The target is a YCII-related domain-containing protein from Enterobacterales, possibly a single domain of it: MLYAITLYYTSPKDELEKSIDAHKKWLADNIKKGNVIFAGPLDDGTGGFILAYGLDSADMEDILAEDPFINLGLVKTEIKTIEPGICSSHFYSEWAGNAKAL

The starting binder is a nanobody: EVQLVESGGGVVQPGRSLRLSCAASGFTFSRRWMHWVRQAPGKGLEWIGNIDTGGTTNYNPSLKSLVTISRDDSTNTLYLQMNSLRAEDTAIYYCARSELVKEGGLYTARLGSWGKGTLVTVSS

Computed backbone of the complex, before any changes:
Amino acid sequence: MLYAITLYYTSPKDELEKSIDAHKKWLADNIKKGNVIFAGPLDDGTGGFILAYGLDSADMEDILAEDPFINLGLVKTEIKTIEPGICSSHFYSEWAGNAKAL
Amino acid sequence: EVQLVESGGGVVQPGRSLRLSCAASGFTFSRRWMHWVRQAPGKGLEWIGNIDTGGTTNYNPSLKSLVTISRDDSTNTLYLQMNSLRAEDTAIYYCARSELVKEGGLYTARLGSWGKGTLVTVSS
Repeated sequence: MLYAITLYYTSPKDELEKSIDAHKKWLADNIKKGNVIFAGPLDDGTGGFILAYGLDSADMEDILAEDPFINLGLVKTEIKTIEPGICSSHFYSEWAGNAKAL
Repeated sequence: EVQLVESGGGVVQPGRSLRLSCAASGFTFSRRWMHWVRQAPGKGLEWIGNIDTGGTTNYNPSLKSLVTISRDDSTNTLYLQMNSLRAEDTAIYYCARSELVKEGGLYTARLGSWGKGTLVTVSS
């Protein structure tokens, strides 16, 4: 399954900045482990987005519970679970599940 | 089933030290941050501190000189070392784990899995 995760900032910028390095470390560790495909800030400045991959939603929730932004209550989090259906032939086949590559 | 079991409580004299243990089961302990919380008689919950998956600790500033949190991932055990105990440290001590909670279509983290606690009485 793929997971579309939106983080909405609910705390002042200075509180977020205290934890930004820990948040980035958590992202980097999970990219290296293969749990996170990519992450980036929303263009309107209201939060961030994470595209994640996992076989089990319980594992995904455990990983997210330890994001410093989430753990410290600095964001509200939206999680959408996606069954991949169609993808680019350039999309890594392990993340694509049973999607048809075009 | 998540289970957290605290032990090591009892009666101690002021100025002494005590180490509490928390045995964890039913989840991958090494992948979770763990927390200690206490509740003194007739008072609210007081957060003591936590420890992340890499062993980095964060403490309540009012307690940081008195406590040390550690973990042993090979035995799924969380520890709280308390030194120079005072009468005001009398409390039930709990270990806890963060949980994602869905409210109004969005998720937040809170301490959602708790042990039953272990009583520490500091008696002069």

Both chains are numbered sequentially, without an antibody scheme. The site on the target combines an acidic helical stretch, from D59 to L72, with a strand surface formed by Y8 and V75 to I79. The nanobody's CDR1 meets the helical part through R31, R32 and W33, while CDR3 reaches across to the strands with L106 and Y107. All structures and effects on binding here are computed predictions, not measurements.

## Design 1: H35D, S98N, Y107N

In CDR1, H35 grazes target N71, to which CDR3's S98 hydrogen-bonds. Binder Y107 pairs backbones with target T77 and rests against I79. With all three substituted, predicted binding is reduced, and the starting nanobody remains the parent sequence. The model cannot place the variant reliably, and no single substitution can be blamed.

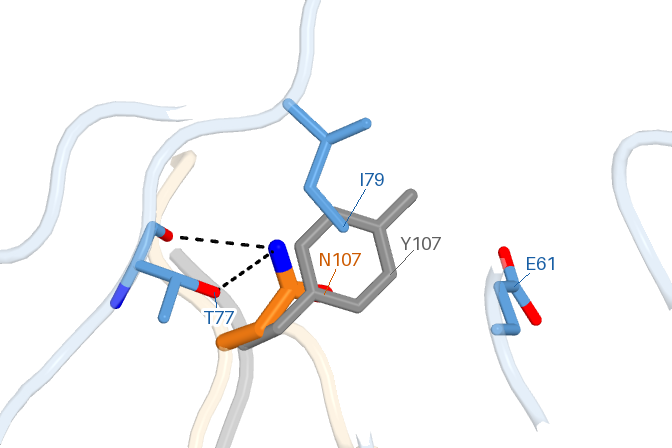
Y107N beside target E61, T77 and I79, with the old side chain gray, the new one orange and target residues blue. Throughout, dashed lines are the polar contacts of just the one model drawn; the text follows the consensus of the predictions, so the two can differ.

## Design 2: R32Y

R32 in CDR1 lies against target D62 and forms salt bridges with both D62 and E66. The modelled interaction gets weaker with tyrosine here. No dependable pose emerges, but the likely cost is charge, since a neutral ring cannot form those salt bridges.

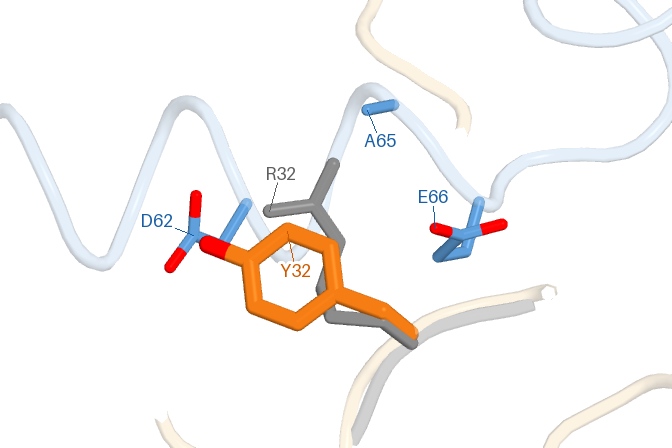
R32Y, laid onto the earlier design's pose, with target D62, A65 and E66.

## Design 3: D52A, L106Y, R110K

L106 in CDR3 sits on target Y8, K76, T77 and E78, whereas binder D52 (CDR2) and R110 (CDR3) make no persistent contact. The modelled interface improves greatly, and this design becomes the parent sequence.

Y106 covers the same strand residues, and A52 and K110 still have no steady partner. Elsewhere, binder R31 gains packing and a salt bridge with target E66, and R32 meets target A65, while W33, L100 and A109 lose their packing against target E66, A65 and N71, respectively. A broad ring may suit the strand surface, and removing D52 may ease repulsion from an acidic site, but these contributions cannot be separated here.

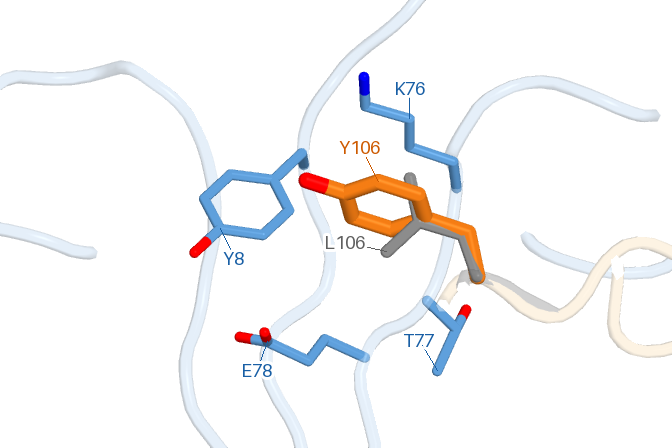
L106Y with target Y8, K76, T77 and E78.

## Design 4: E99D

This substitution shortens an acidic CDR3 side chain that has no lasting contact with the target. Predicted binding is improved, so D99 joins the parent sequence. Aspartate makes no steady contact either, which leaves the gain unexplained, though an effect on loop shape is possible.

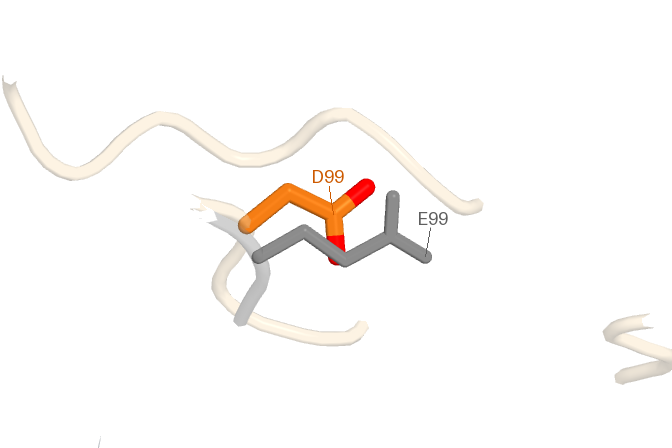
E99D, with no target residue near enough to draw.

## Design 5: W33S

In the current parent sequence, W33 of CDR1 hydrogen-bonds to the backbone of target E66 and lies across P68, N71 and L72. With serine, the modelled interface deteriorates sharply.

S33 hydrogen-bonds to target E66, binder R32 gains a salt bridge to it, and binder N50 bonds to target N71. However, the ring's packing disappears, R31 loses its bridges to target D62 and E66, and R32 leaves target A65. The new polar contacts apparently cannot replace a large indole.

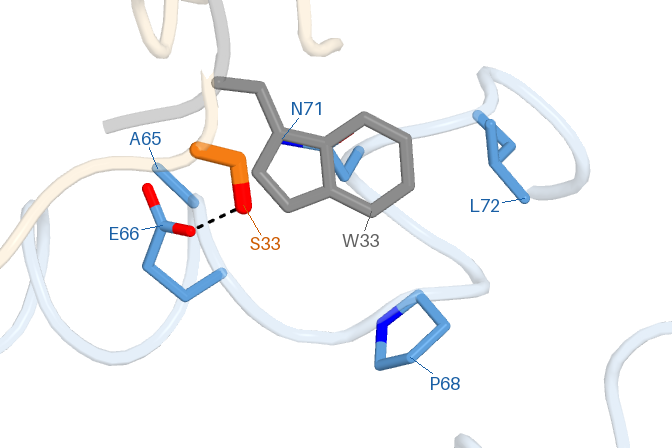
W33S with target A65, E66, P68, N71 and L72.

## Design 6: W33H, L100R, Y107S

W33 covers target P68, N71 and L72, L100 in CDR3 touches target E61 and L64, and Y107 holds target T77 and I79. By the model, this variant is much less likely to bind, and its placement is uncertain. Shrinking two aromatic side chains plausibly costs packing, though the arginine may also contribute.

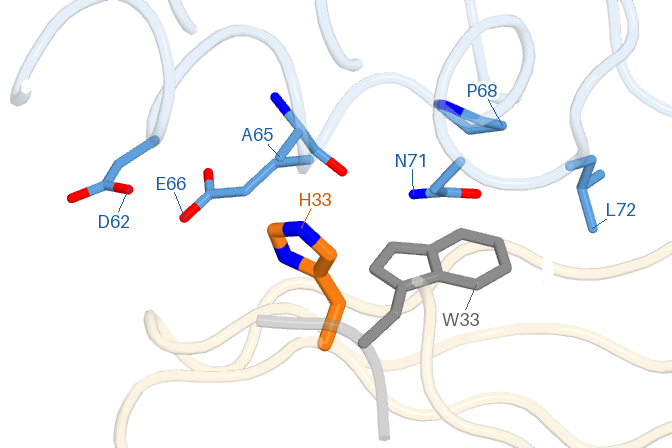
W33H with target D62, A65, E66, P68, N71 and L72.

## Design 7: T53D

T53 in CDR2 leans on target E66. With aspartate in its place, the modelled interaction gets much weaker. That contact lapses, as do binder R31's bridges to target D62 and E66 and R32's contact with target A65. A carboxylate next to E66 probably repels it and unsettles the neighbouring charge network.

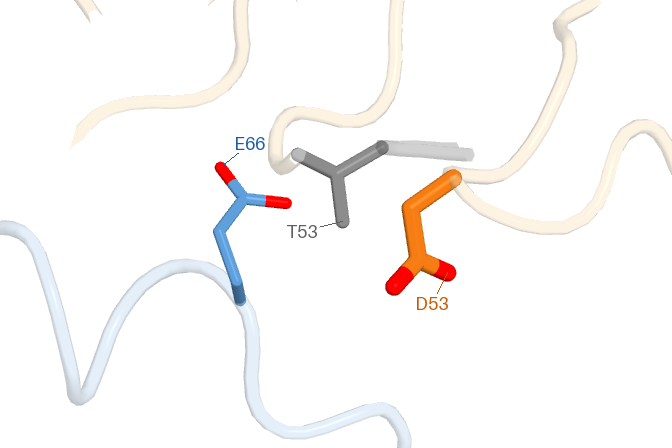
T53D with target E66.

## Design 8: R31P, L100K, Y106R

R31 in CDR1 forms salt bridges with target D59, D62 and E66, L100 touches target E61 and L64, and Y106 covers the strands. Predicted binding is greatly reduced, and the model settles on no reliable pose. Proline cannot keep the salt bridges and restricts the backbone, but either CDR3 substitution could matter as well.

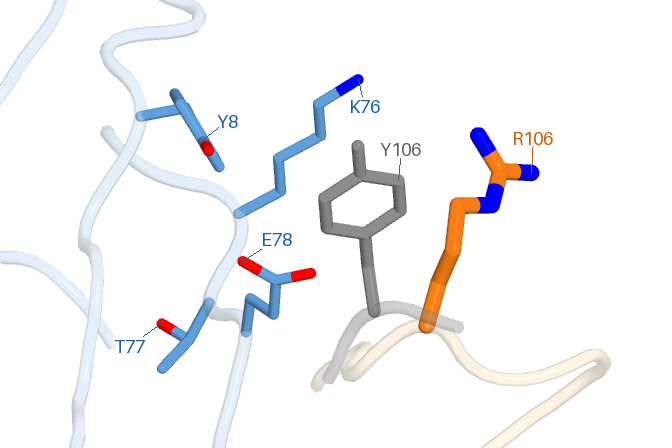
Y106R, laid onto the earlier design's pose, with target Y8, K76, T77 and E78.

## Design 9: W33Y, Y106F, K110R

W33 and Y106 lie on the target's helical and strand surfaces, respectively, while K110 has no steady partner. Conservative as these substitutions are, the modelled interface deteriorates markedly. There is no trustworthy pose to explain why. The indole's shape or the tyrosine hydroxyl may matter, and an effect of restoring R110 cannot be excluded.

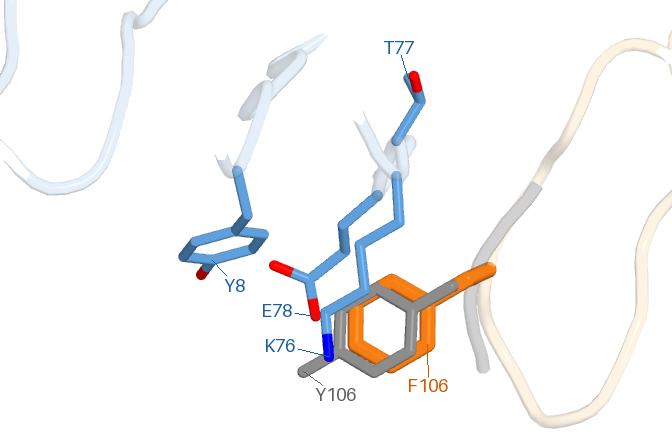
Y106F with target Y8, K76, T77 and E78.

## Design 10: Y107Q

Y107 makes a main-chain hydrogen bond with target T77 and rests on I79. The model rates the glutamine variant less likely to bind. Both contacts survive, so the difference may lie in their quality: a flexible, polar amide probably covers isoleucine less well than a ring does.

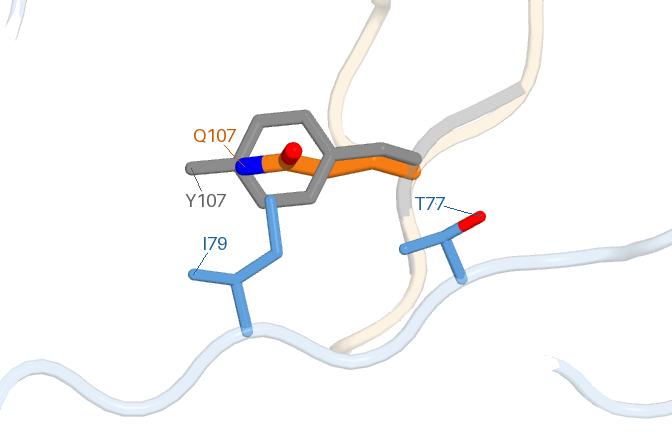
Y107Q with target T77 and I79.

## Design 11: G105K

G105 in CDR3 only brushes target T77 and E78. Predicted binding is essentially unchanged with lysine, and the parent sequence keeps glycine. K105 is just as peripheral and forms no salt bridge with target E78, which may be why the added charge achieves little.

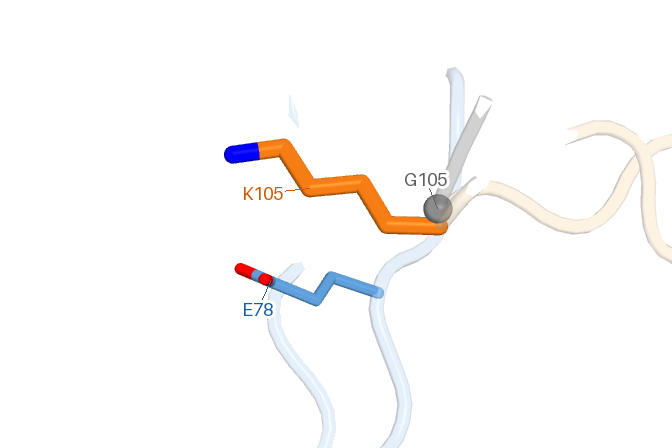
G105K with target E78.

## Design 12: R31A, L100R, Y107T

R31 pairs with target D59, D62 and E66, L100 meets target E61 and L64, and Y107 lies along target T77 and I79. The modelled interaction gets far weaker, with no well-defined arrangement of the chains. Lost salt bridges and poorer packing could both contribute, and an arginine at binder position 100 does not rescue the combination.

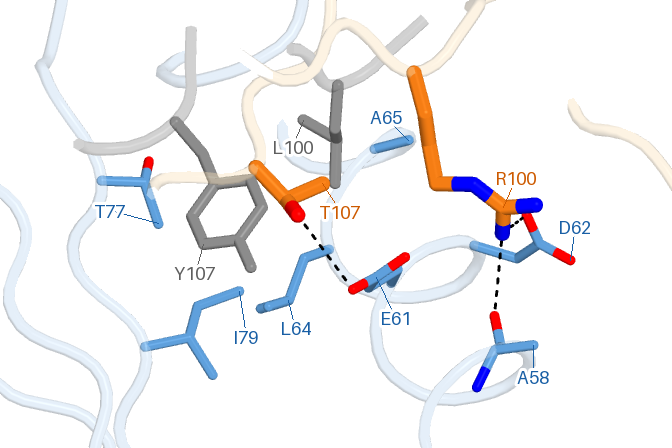
L100R and Y107T with target A58, E61, D62, L64, A65, T77 and I79.

## Design 13: T28V, L100F, Y106N

T28 in CDR1 skims target D62, L100 sits against target E61 and L64, and Y106 spans the strand patch. This design is far less likely to bind, by the model, and cannot be positioned with confidence. Asparagine may be too small for the strand patch, or phenylalanine too bulky beside the helix.

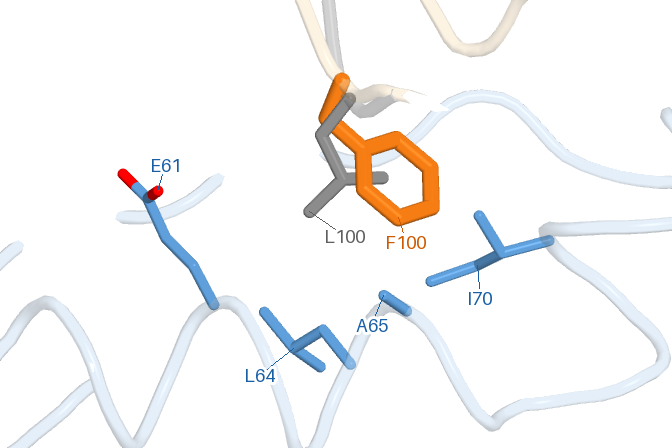
L100F, laid onto the earlier design's pose, with target E61, L64, A65 and I70.

## Design 14: R31E, N58T, Y107F

R31 faces the target's acidic cluster, N58 in CDR2 lightly touches target L72, and Y107 contacts target T77 and I79. Predicted binding is strongly reduced. The pose is uncertain, but charge reversal opposite target D59, D62 and E66 is the natural suspect, although R31E is not tested alone.

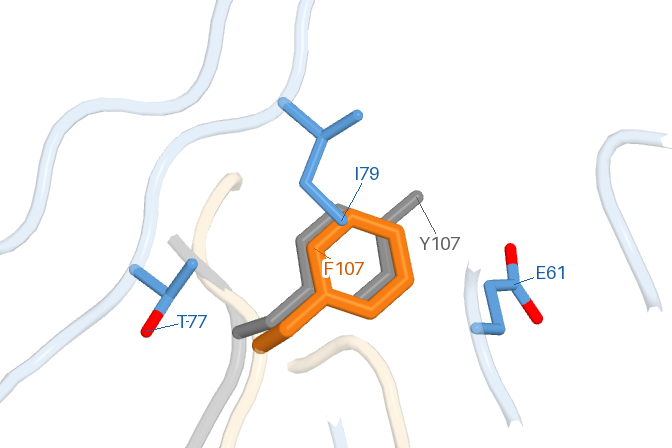
Y107F with target E61, T77 and I79.

## Design 15: Y106I

Y106 spreads over target Y8, K76, T77 and E78. On substitution with isoleucine, the modelled interface deteriorates. I106 keeps target K76 and E78 but loses Y8 and T77, suggesting that a short, branched side chain covers too little of this surface.

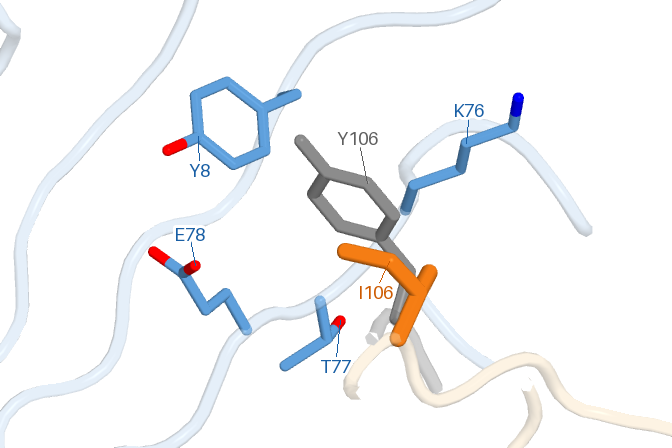
Y106I with target Y8, K76, T77 and E78.

## Design 16: W33L

W33 bonds to the backbone of target E66 and covers P68, N71 and L72. Leucine makes the modelled interaction much weaker, retaining only the N71 contact.

Binder W47 now meets target L72, and T53 hydrogen-bonds to target E66, but R31 loses its bridge to E66, R32 leaves target A65, and S98 loses its bond to target N71. Hydrophobicity alone seems insufficient: like serine, leucine lacks the indole's breadth and ring NH.

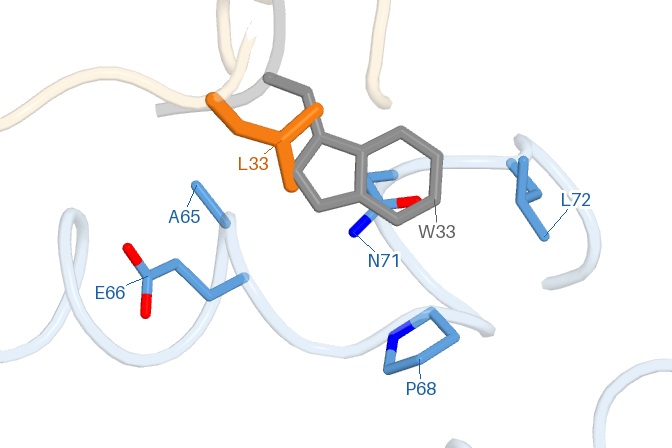
W33L with target A65, E66, P68, N71 and L72.

## The final sequence

The best is design 4, which carries D52A, E99D, L106Y and R110K: EVQLVESGGGVVQPGRSLRLSCAASGFTFSRRWMHWVRQAPGKGLEWIGNIATGGTTNYNPSLKSLVTISRDDSTNTLYLQMNSLRAEDTAIYYCARSDLVKEGGYYTAKLGSWGKGTLVTVSS

Its predicted binding is greatly improved over the start, with moderate confidence in the modelled interface.

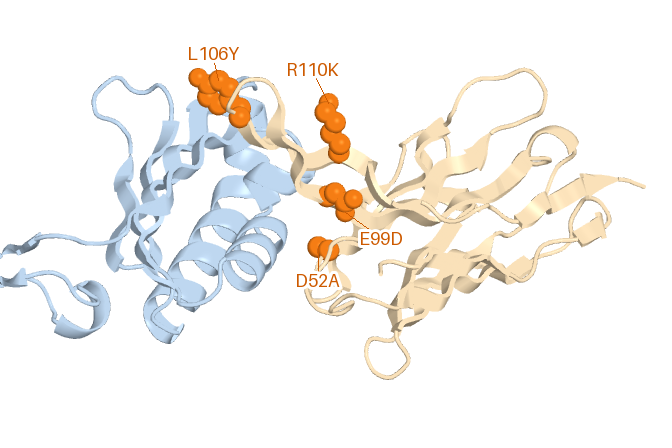
The whole final complex, with the target pale blue, the binder pale orange and side chains that differ from the start as orange spheres.

## What this target wants

Against the acidic helical stretch, the predictions favor arginines at binder positions 31 and 32, with direct evidence for R32 and only combined substitutions supporting R31. They also favor tryptophan at 33, which both packs broadly and hydrogen-bonds to the target backbone. Binder S98 and L100 complete this side, though neither is tested alone.

On the strands, the predictions favor tyrosines at binder positions 106 and 107, the first spanning target Y8 and K76 to E78, the second covering I79 while its backbone pairs with T77. Binder D99 helps for reasons the contacts do not reveal, and the separate value of A52 and K110 is unknown.

By the model, the things to avoid are negative charge beside target E66, loss of the CDR1 salt bridges, and smaller, nonaromatic side chains at binder positions 33, 106 and 107.